# A minibinder on the basic face of the ribonuclease P protein

The binder covers a surface of helices, strands and loops where arginines and lysines surround a small hydrophobic patch and a stretch of accessible backbone. That surface belongs to the ribonuclease P protein component from Alphaproteobacteria.

Target sequence: MTRPAVERLKRRAEFVALSRAKRSTAQPGLVLQAAKRRDLPGPTRPGLTDNAVRIGFTASKKVGGAVQRNRAKRRLRAIADEVLVPHAKSGVDFVLIARAGTLDRRFDDLRTDMEKAMKRLKVWTISDDRNTTPNAHQPSRQDGRGSSE

Starting binder: SEKEERKEIYKILRKILVLAAEKGEDKLFDAIQEYFYNRGINFNFSDETMERMKKIVFSSPKFSKKTKEDFKAILFLHENADFDEDEDEEEQ

This is the structural model for those sequences.
Amino acid sequence: MTRPAVERLKRRAEFVALSRAKRSTAQPGLVLQAAKRRDLPGPTRPGLTDNAVRIGFTASKKVGGAVQRNRAKRRLRAIADEVLVPHAKSGVDFVLIARAGTLDRRFDDLRTDMEKAMKRLKVWTISDDRNTTPNAHQPSRQDGRGSSE
Amino acid sequence: SEKEERKEIYKILRKILVLAAEKGEDKLFDAIQEYFYNRGINFNFSDETMERMKKIVFSSPKFSKKTKEDFKAILFLHENADFDEDEDEEEQ
């Protein structure tokens, strides 16, 4: 079972391109943006393979100061590693945006936010090398909890 | 120096962008937005200035749908921080 390679979006132009793709959903603890790589302008995504997951992280200024924003982004990175990466549809670039509520929201609720966002944008997959769940009981709706795991 | 020249160009373009919003100059506004976008430039307006431009641009029939959609990129960059590295985003 192989976890996909993860690439970080590092340029503001990449973040802007995703924001203009207009595939976005807001959840109480995060905003998820997604776009097909082939639909994005500009070929400046070095190291991309069809199987790689590309993710950018940024934080709303409403989160607070630099310390608070960094903490919020760390929480989103953890959620992305746990939920987004194993389920990400191939060939899609993502941006996660921390919101004012990211710091105060329970980690279990952030997990639920992530799954809901991915399903709403139709970027959630079940039967891919990225899916780390056995297939004995598919997690298409999530069983509602990822707590304490 | 090239860094000093870029800072002066950006300063001038920011002033012209604000004036273009105030004057309802759709094509000029959009051209400056595209210049900033194509170069990945940080838009670094004060909150007061951004709120003023937002109000004008989204409420005015003088600005095209394209210009309004492009301006959302400026708002995105203003409302969020701590993107991973950008070569030209530092403002002093």

The binder's helices 2 and 4 lie against the target helix that carries Phe15, Val16 and Arg20. Beyond helix 4, an acidic tail runs past target residues Thr58 to Lys61 and meets Arg69 and Lys73. All structures and outcomes here are computed, and none is an experimental measurement. Each mutant is compared with the parent sequence, the best design so far, and a mutation is kept only if it comes out ahead.

## 1. Thr67Val

Thr67Val comes out behind in the prediction. The threonine, in helix 4, has no consistent contact with the target, yet swapping its hydroxyl for a methyl leaves the binder's placement uncertain. The contacts do not explain why.

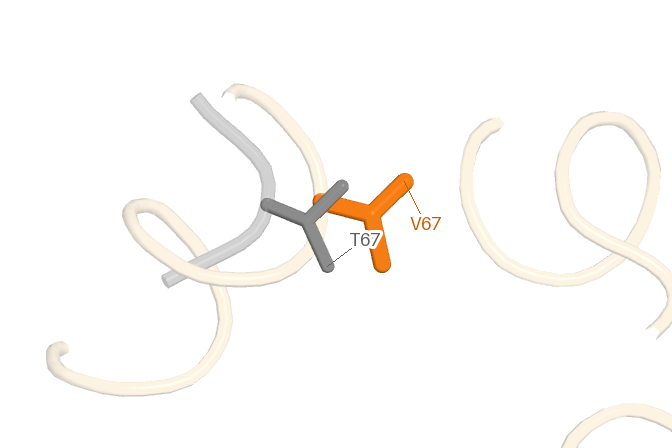
Thr67Val, old side chain gray and new one orange, with no target residue (blue in other close-ups) near enough to draw. In every panel, a dashed line is a polar contact in that particular model; the text counts only contacts that most of the models share.

## 2. Phe76Tyr

The prediction puts Phe76Tyr behind the parent sequence. From helix 4, the phenylalanine rests against target Phe15, Ser19 and Ile97, while the mutant cannot be placed reliably. An added hydroxyl may be costly to bury in this largely nonpolar patch.

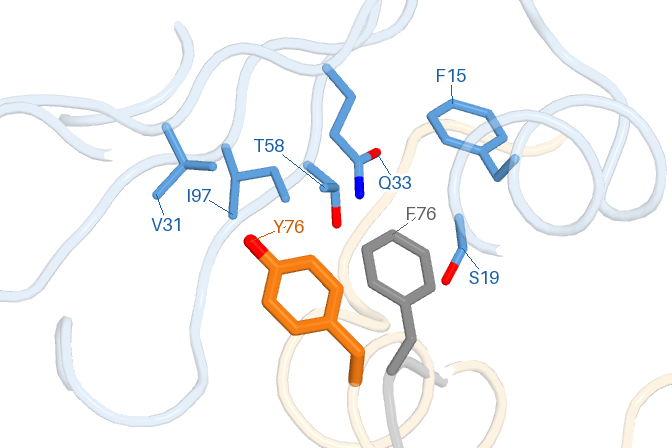
Phe76Tyr among target Phe15, Ser19, Val31, Gln33, Thr58 and Ile97.

## 3. Asn42Tyr

Asn42Tyr comes out about level and is not kept. Both side chains reach from a binder loop to target Arg12, and tyrosine adds a hydrogen bond. Binder Asp84 gains a salt bridge to target Lys73, but binder Phe76 and Asn80 give up contacts, so the changes may cancel.

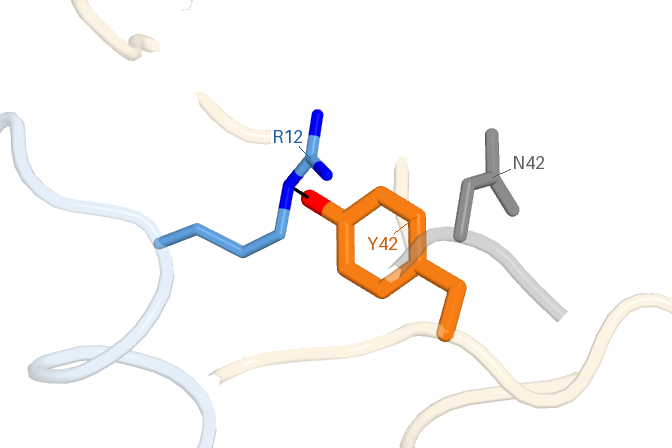
Asn42Tyr beside target Arg12.

## 4. Asn80Ser

Asn80Ser falls far behind in the prediction. Just past helix 4, the asparagine lies against target Ala59 and hydrogen-bonds to the backbone of Ser60. Serine may be too short to do the same, and the mutant has no well-defined position on the target.

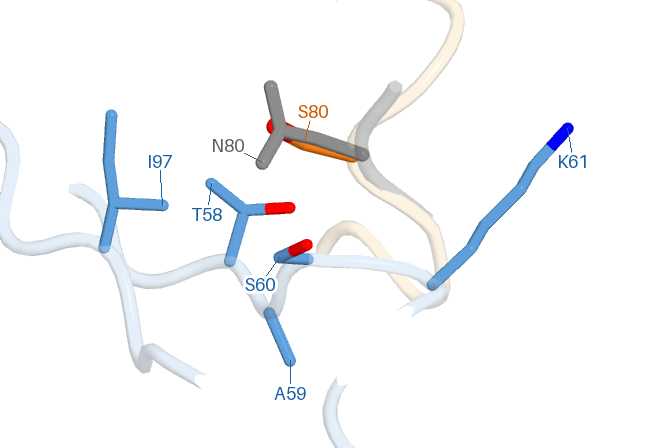
Asn80Ser with target Thr58, Ala59, Ser60, Lys61 and Ile97.

## 5. Glu85Gln

With Glu85Gln, the design comes out behind. This tail glutamate only grazes target Lys10, yet the modelled complex becomes uncertain without it. Losing a negative charge near so basic a surface is a possible cause.

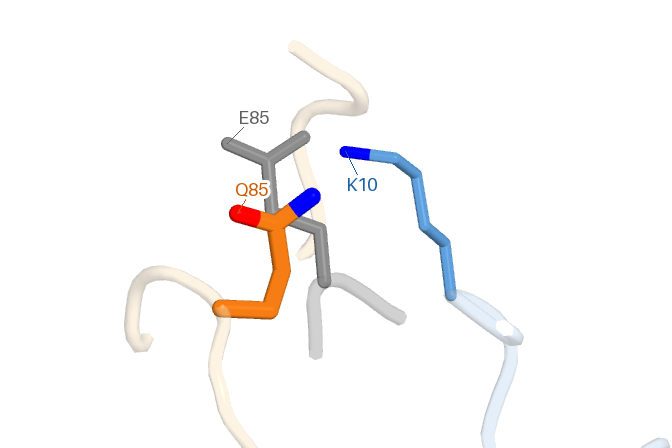
Glu85Gln near target Lys10, with the mutant superimposed on the parent's pose.

## 6. Phe83Gly

Phe83Gly lands far behind the parent sequence. The ring sits against target Arg12, Phe15 and Thr58, and no dependable arrangement emerges for the mutant. Glycine removes that packing and loosens the backbone, probably costing the tail an anchor.

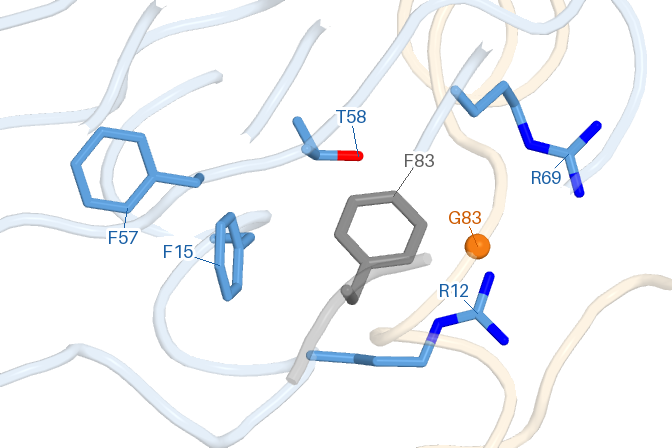
Phe83Gly overlaid on the parent's pose, with target Arg12, Phe15, Phe57, Thr58 and Arg69.

## 7. Glu89Leu

Glu89Leu comes out behind. The glutamate lies near the tail's end without a lasting partner on the target, and the mutant's placement is unresolved. Reduced long-range attraction could contribute, but no direct contact accounts for the result.

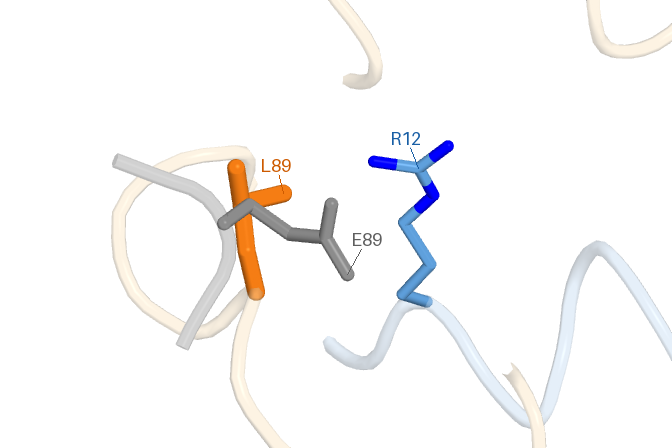
Glu89Leu and target Arg12.

## 8. Tyr37Lys

In the prediction, Tyr37Lys trails the parent sequence. The helix 2 tyrosine covers target Val16 and Arg20, whereas the mutant finds no convincing fit. Lysine lacks the flat ring and would bring positive charge toward that arginine, and either change could hurt.

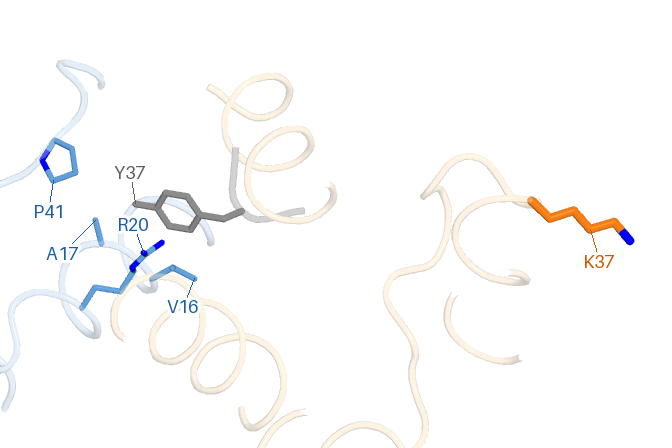
Tyr37Lys set onto the parent's pose, with target Val16, Ala17, Arg20 and Pro41.

## 9. Asn80Arg

Asn80Arg comes out far behind. The asparagine's fit against target Ala59 and Ser60 gives way to an uncertain complex. Since a shorter and a longer side chain both fare badly, the amide's particular reach and hydrogen bonding probably matter.

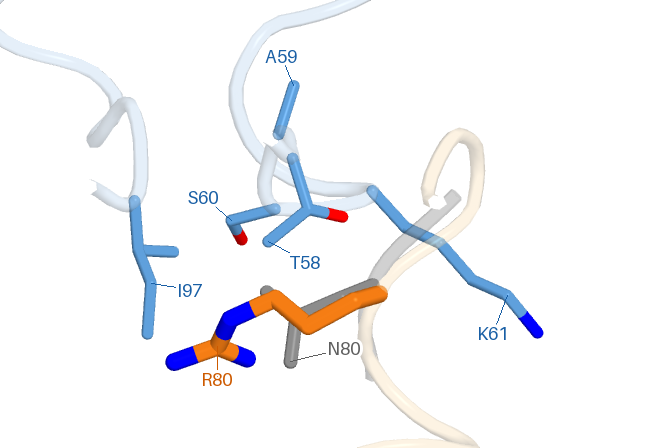
Asn80Arg alongside target Thr58, Ala59, Ser60, Lys61 and Ile97.

## 10. Ala81Trp

The Ala81Trp mutant finishes behind. The alanine's backbone hydrogen-bonds to target Thr58 and Ala59, and the residue nestles against Lys61 and Arg69. With tryptophan the binder's position is unclear, perhaps because an indole cannot fit where the tail runs so close to the target.

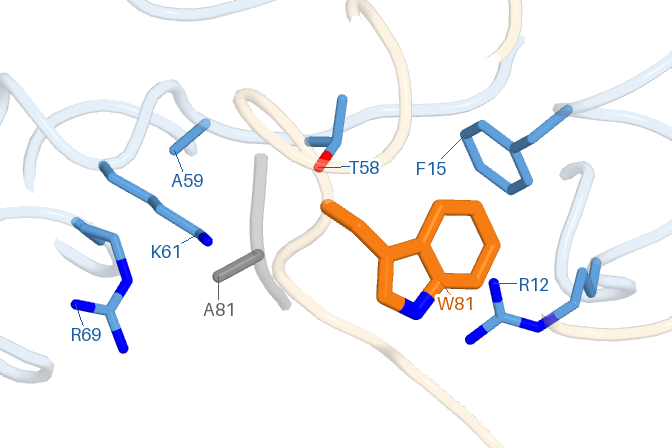
Ala81Trp amid target Arg12, Phe15, Thr58, Ala59, Lys61 and Arg69.

## 11. Glu79Pro

Glu79Pro drops far behind in the prediction. At the end of helix 4, the glutamate shares a main-chain hydrogen bond with target Lys61. Proline lacks an amide hydrogen and restricts the backbone, which may explain why this mutant has no reliable placement.

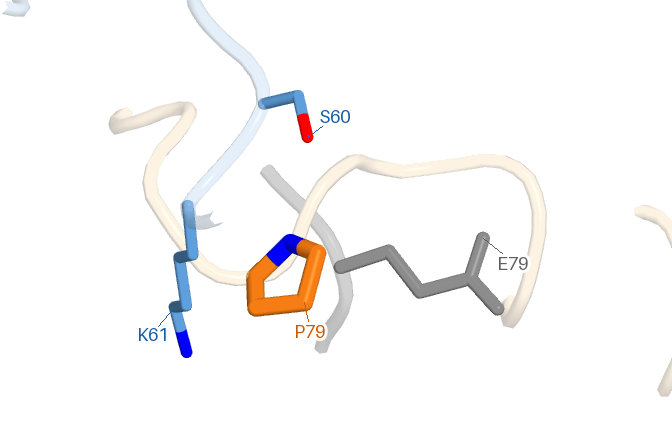
Glu79Pro superimposed on the parent's pose, beside target Ser60 and Lys61.

## 12. Asn38Pro

Asn38Pro comes out ahead in the prediction and joins the parent sequence. The helix 2 asparagine has no persistent target contact, and proline only brushes target Ala13. So light a touch explains little, though proline might favor a useful local backbone shape.

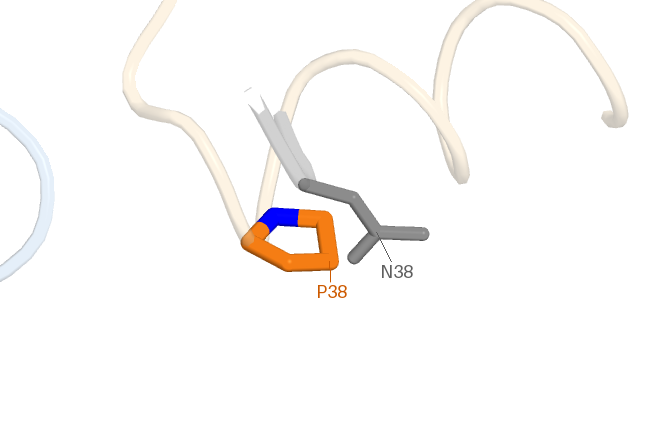
Asn38Pro, with no target residue close enough to be shown.

## 13. Ala81Phe

Ala81Phe comes out far behind the new parent sequence. The ring packs against target Arg12 and Phe15, but the alanine's backbone hydrogen bonds to Thr58 and Ala59 disappear, as does the packing of binder Phe76 on target Phe15. As with tryptophan, bulk seems incompatible with close backbone pairing, and new salt bridges elsewhere do not compensate.

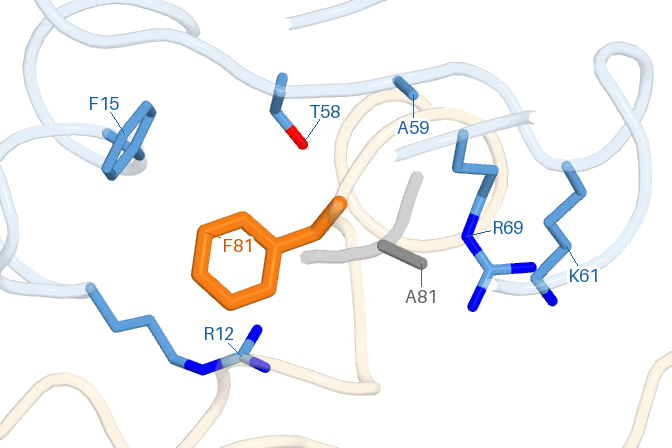
Ala81Phe with target Arg12, Phe15, Thr58, Ala59, Lys61 and Arg69.

## 14. Tyr37Phe

The prediction places Tyr37Phe ahead, so it is carried forward with Asn38Pro. The ring still covers target Val16 and Arg20, while binder Glu34 gains a salt bridge to that arginine and binder Phe76 reaches target Gln33. Taken with the lysine mutant, this suggests that the ring is useful and the hydroxyl dispensable.

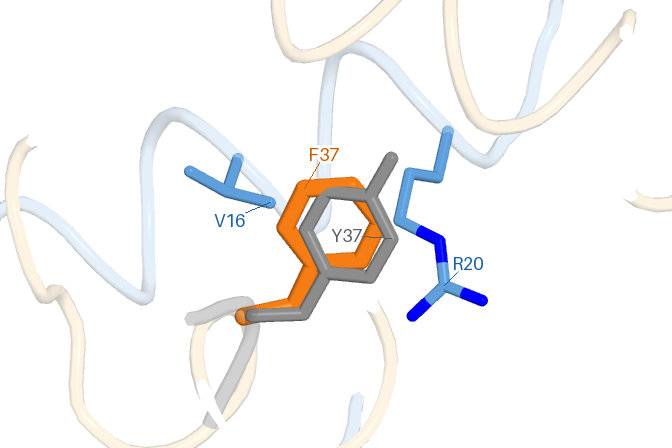
Tyr37Phe next to target Val16 and Arg20.

## 15. Glu69Lys

Glu69Lys ends up far behind. This helix 4 position still touches target Lys22, but the salt bridge is gone, and binder Phe76 loses target Phe15 and Ser19. The charge reversal probably unsettles the helix over the hydrophobic patch.

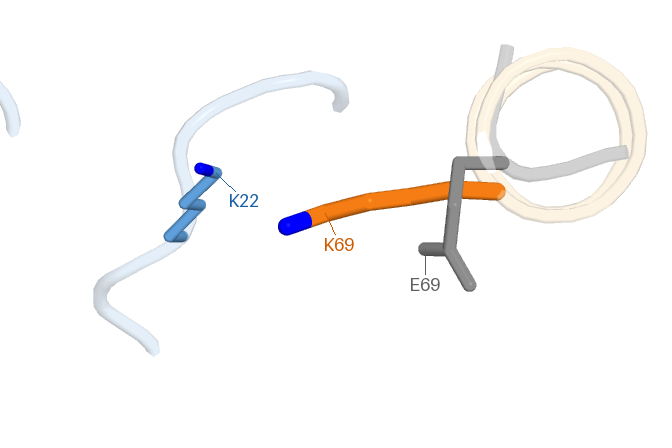
Glu69Lys beside target Lys22.

## 16. Asn42Arg

Asn42Arg puts the design far behind in the prediction. Packing on target Arg12 persists, but now brings like charges together, and binder Phe76 loses target Phe15. Because the bulky tyrosine is tolerated here, charge is a likelier cause than size.

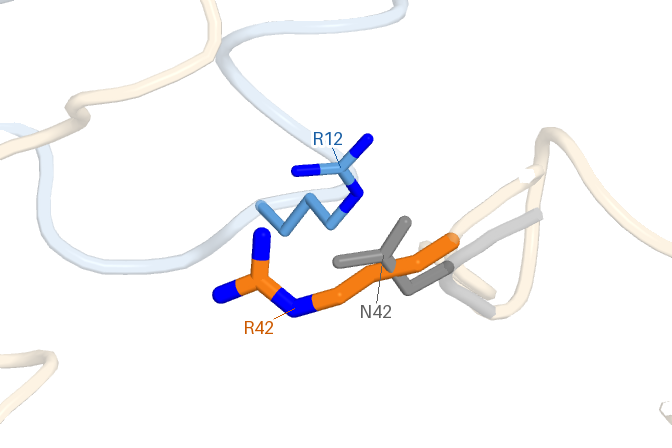
Asn42Arg with target Arg12.

## 17. Asp70Glu

Asp70Glu comes out far behind the parent sequence. Either acid forms a salt bridge from helix 4 to target Arg20, and the mutant even relieves the close approach of binder Lys66 to that arginine. The contacts leave this large setback unexplained.

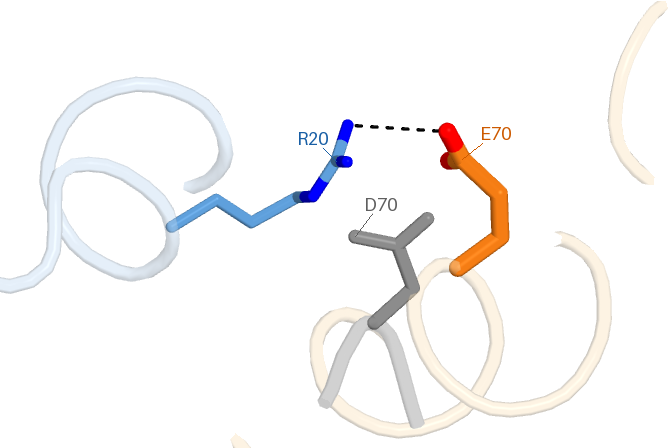
Asp70Glu near target Arg20.

## 18. Asp82Val

The prediction leaves Asp82Val far behind. The tail aspartate makes a salt bridge with target Arg69 and a backbone hydrogen bond to Lys73. Both vanish as the binder shifts, and valine takes up the contacts that binder Ala81 makes in the parent. Binder Phe76 also loses target Phe15 and Ser19, so the aspartate may help keep the interface in register.

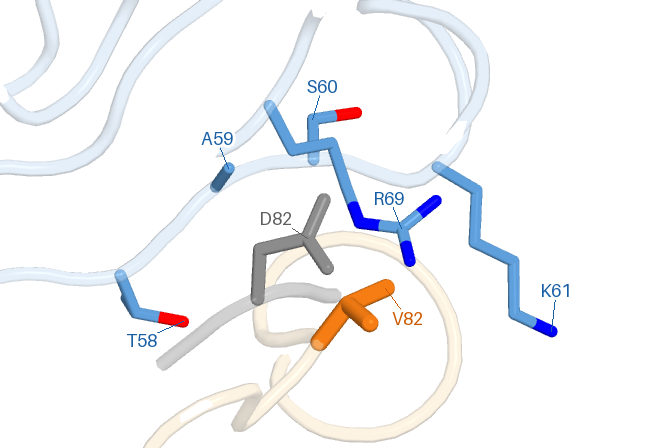
Asp82Val with target Thr58, Ala59, Ser60, Lys61 and Arg69, the parent binder overlaid on the new pose.

## What this surface favors

The best design is Tyr37Phe/Asn38Pro, which comes out far ahead of the start, with a moderately confident predicted interface.

Final binder: SEKEERKEIYKILRKILVLAAEKGEDKLFDAIQEYFFPRGINFNFSDETMERMKKIVFSSPKFSKKTKEDFKAILFLHENADFDEDEDEEEQ

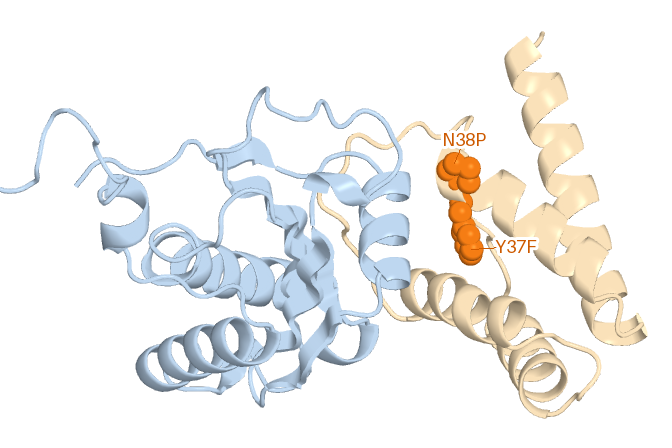
The final complex, target pale blue and binder pale orange, with the Tyr37Phe/Asn38Pro side chains as orange spheres.

The predictions favor phenylalanine at binder positions 37, 76 and 83, gathered around target Phe15 and Val16. At 37 and 76 it does better than tyrosine. Proline is preferred to asparagine at binder position 38, for reasons the contacts leave open.

Binder residues 79 to 81 follow target Thr58 to Lys61 through backbone hydrogen bonds. This stretch does best with a small alanine at 81, asparagine at 80 and no proline at 79.

Around this core, the predictions favor acids: binder Glu69 facing target Lys22, Asp70 (specifically aspartate) facing Arg20, and Asp82 facing Arg69, with the tail's Glu85 and Glu89 retained. They argue against adding positive charge beside target Arg12, Arg20 or Lys22, removing the aromatic anchors, or crowding the stretch where the backbones pair.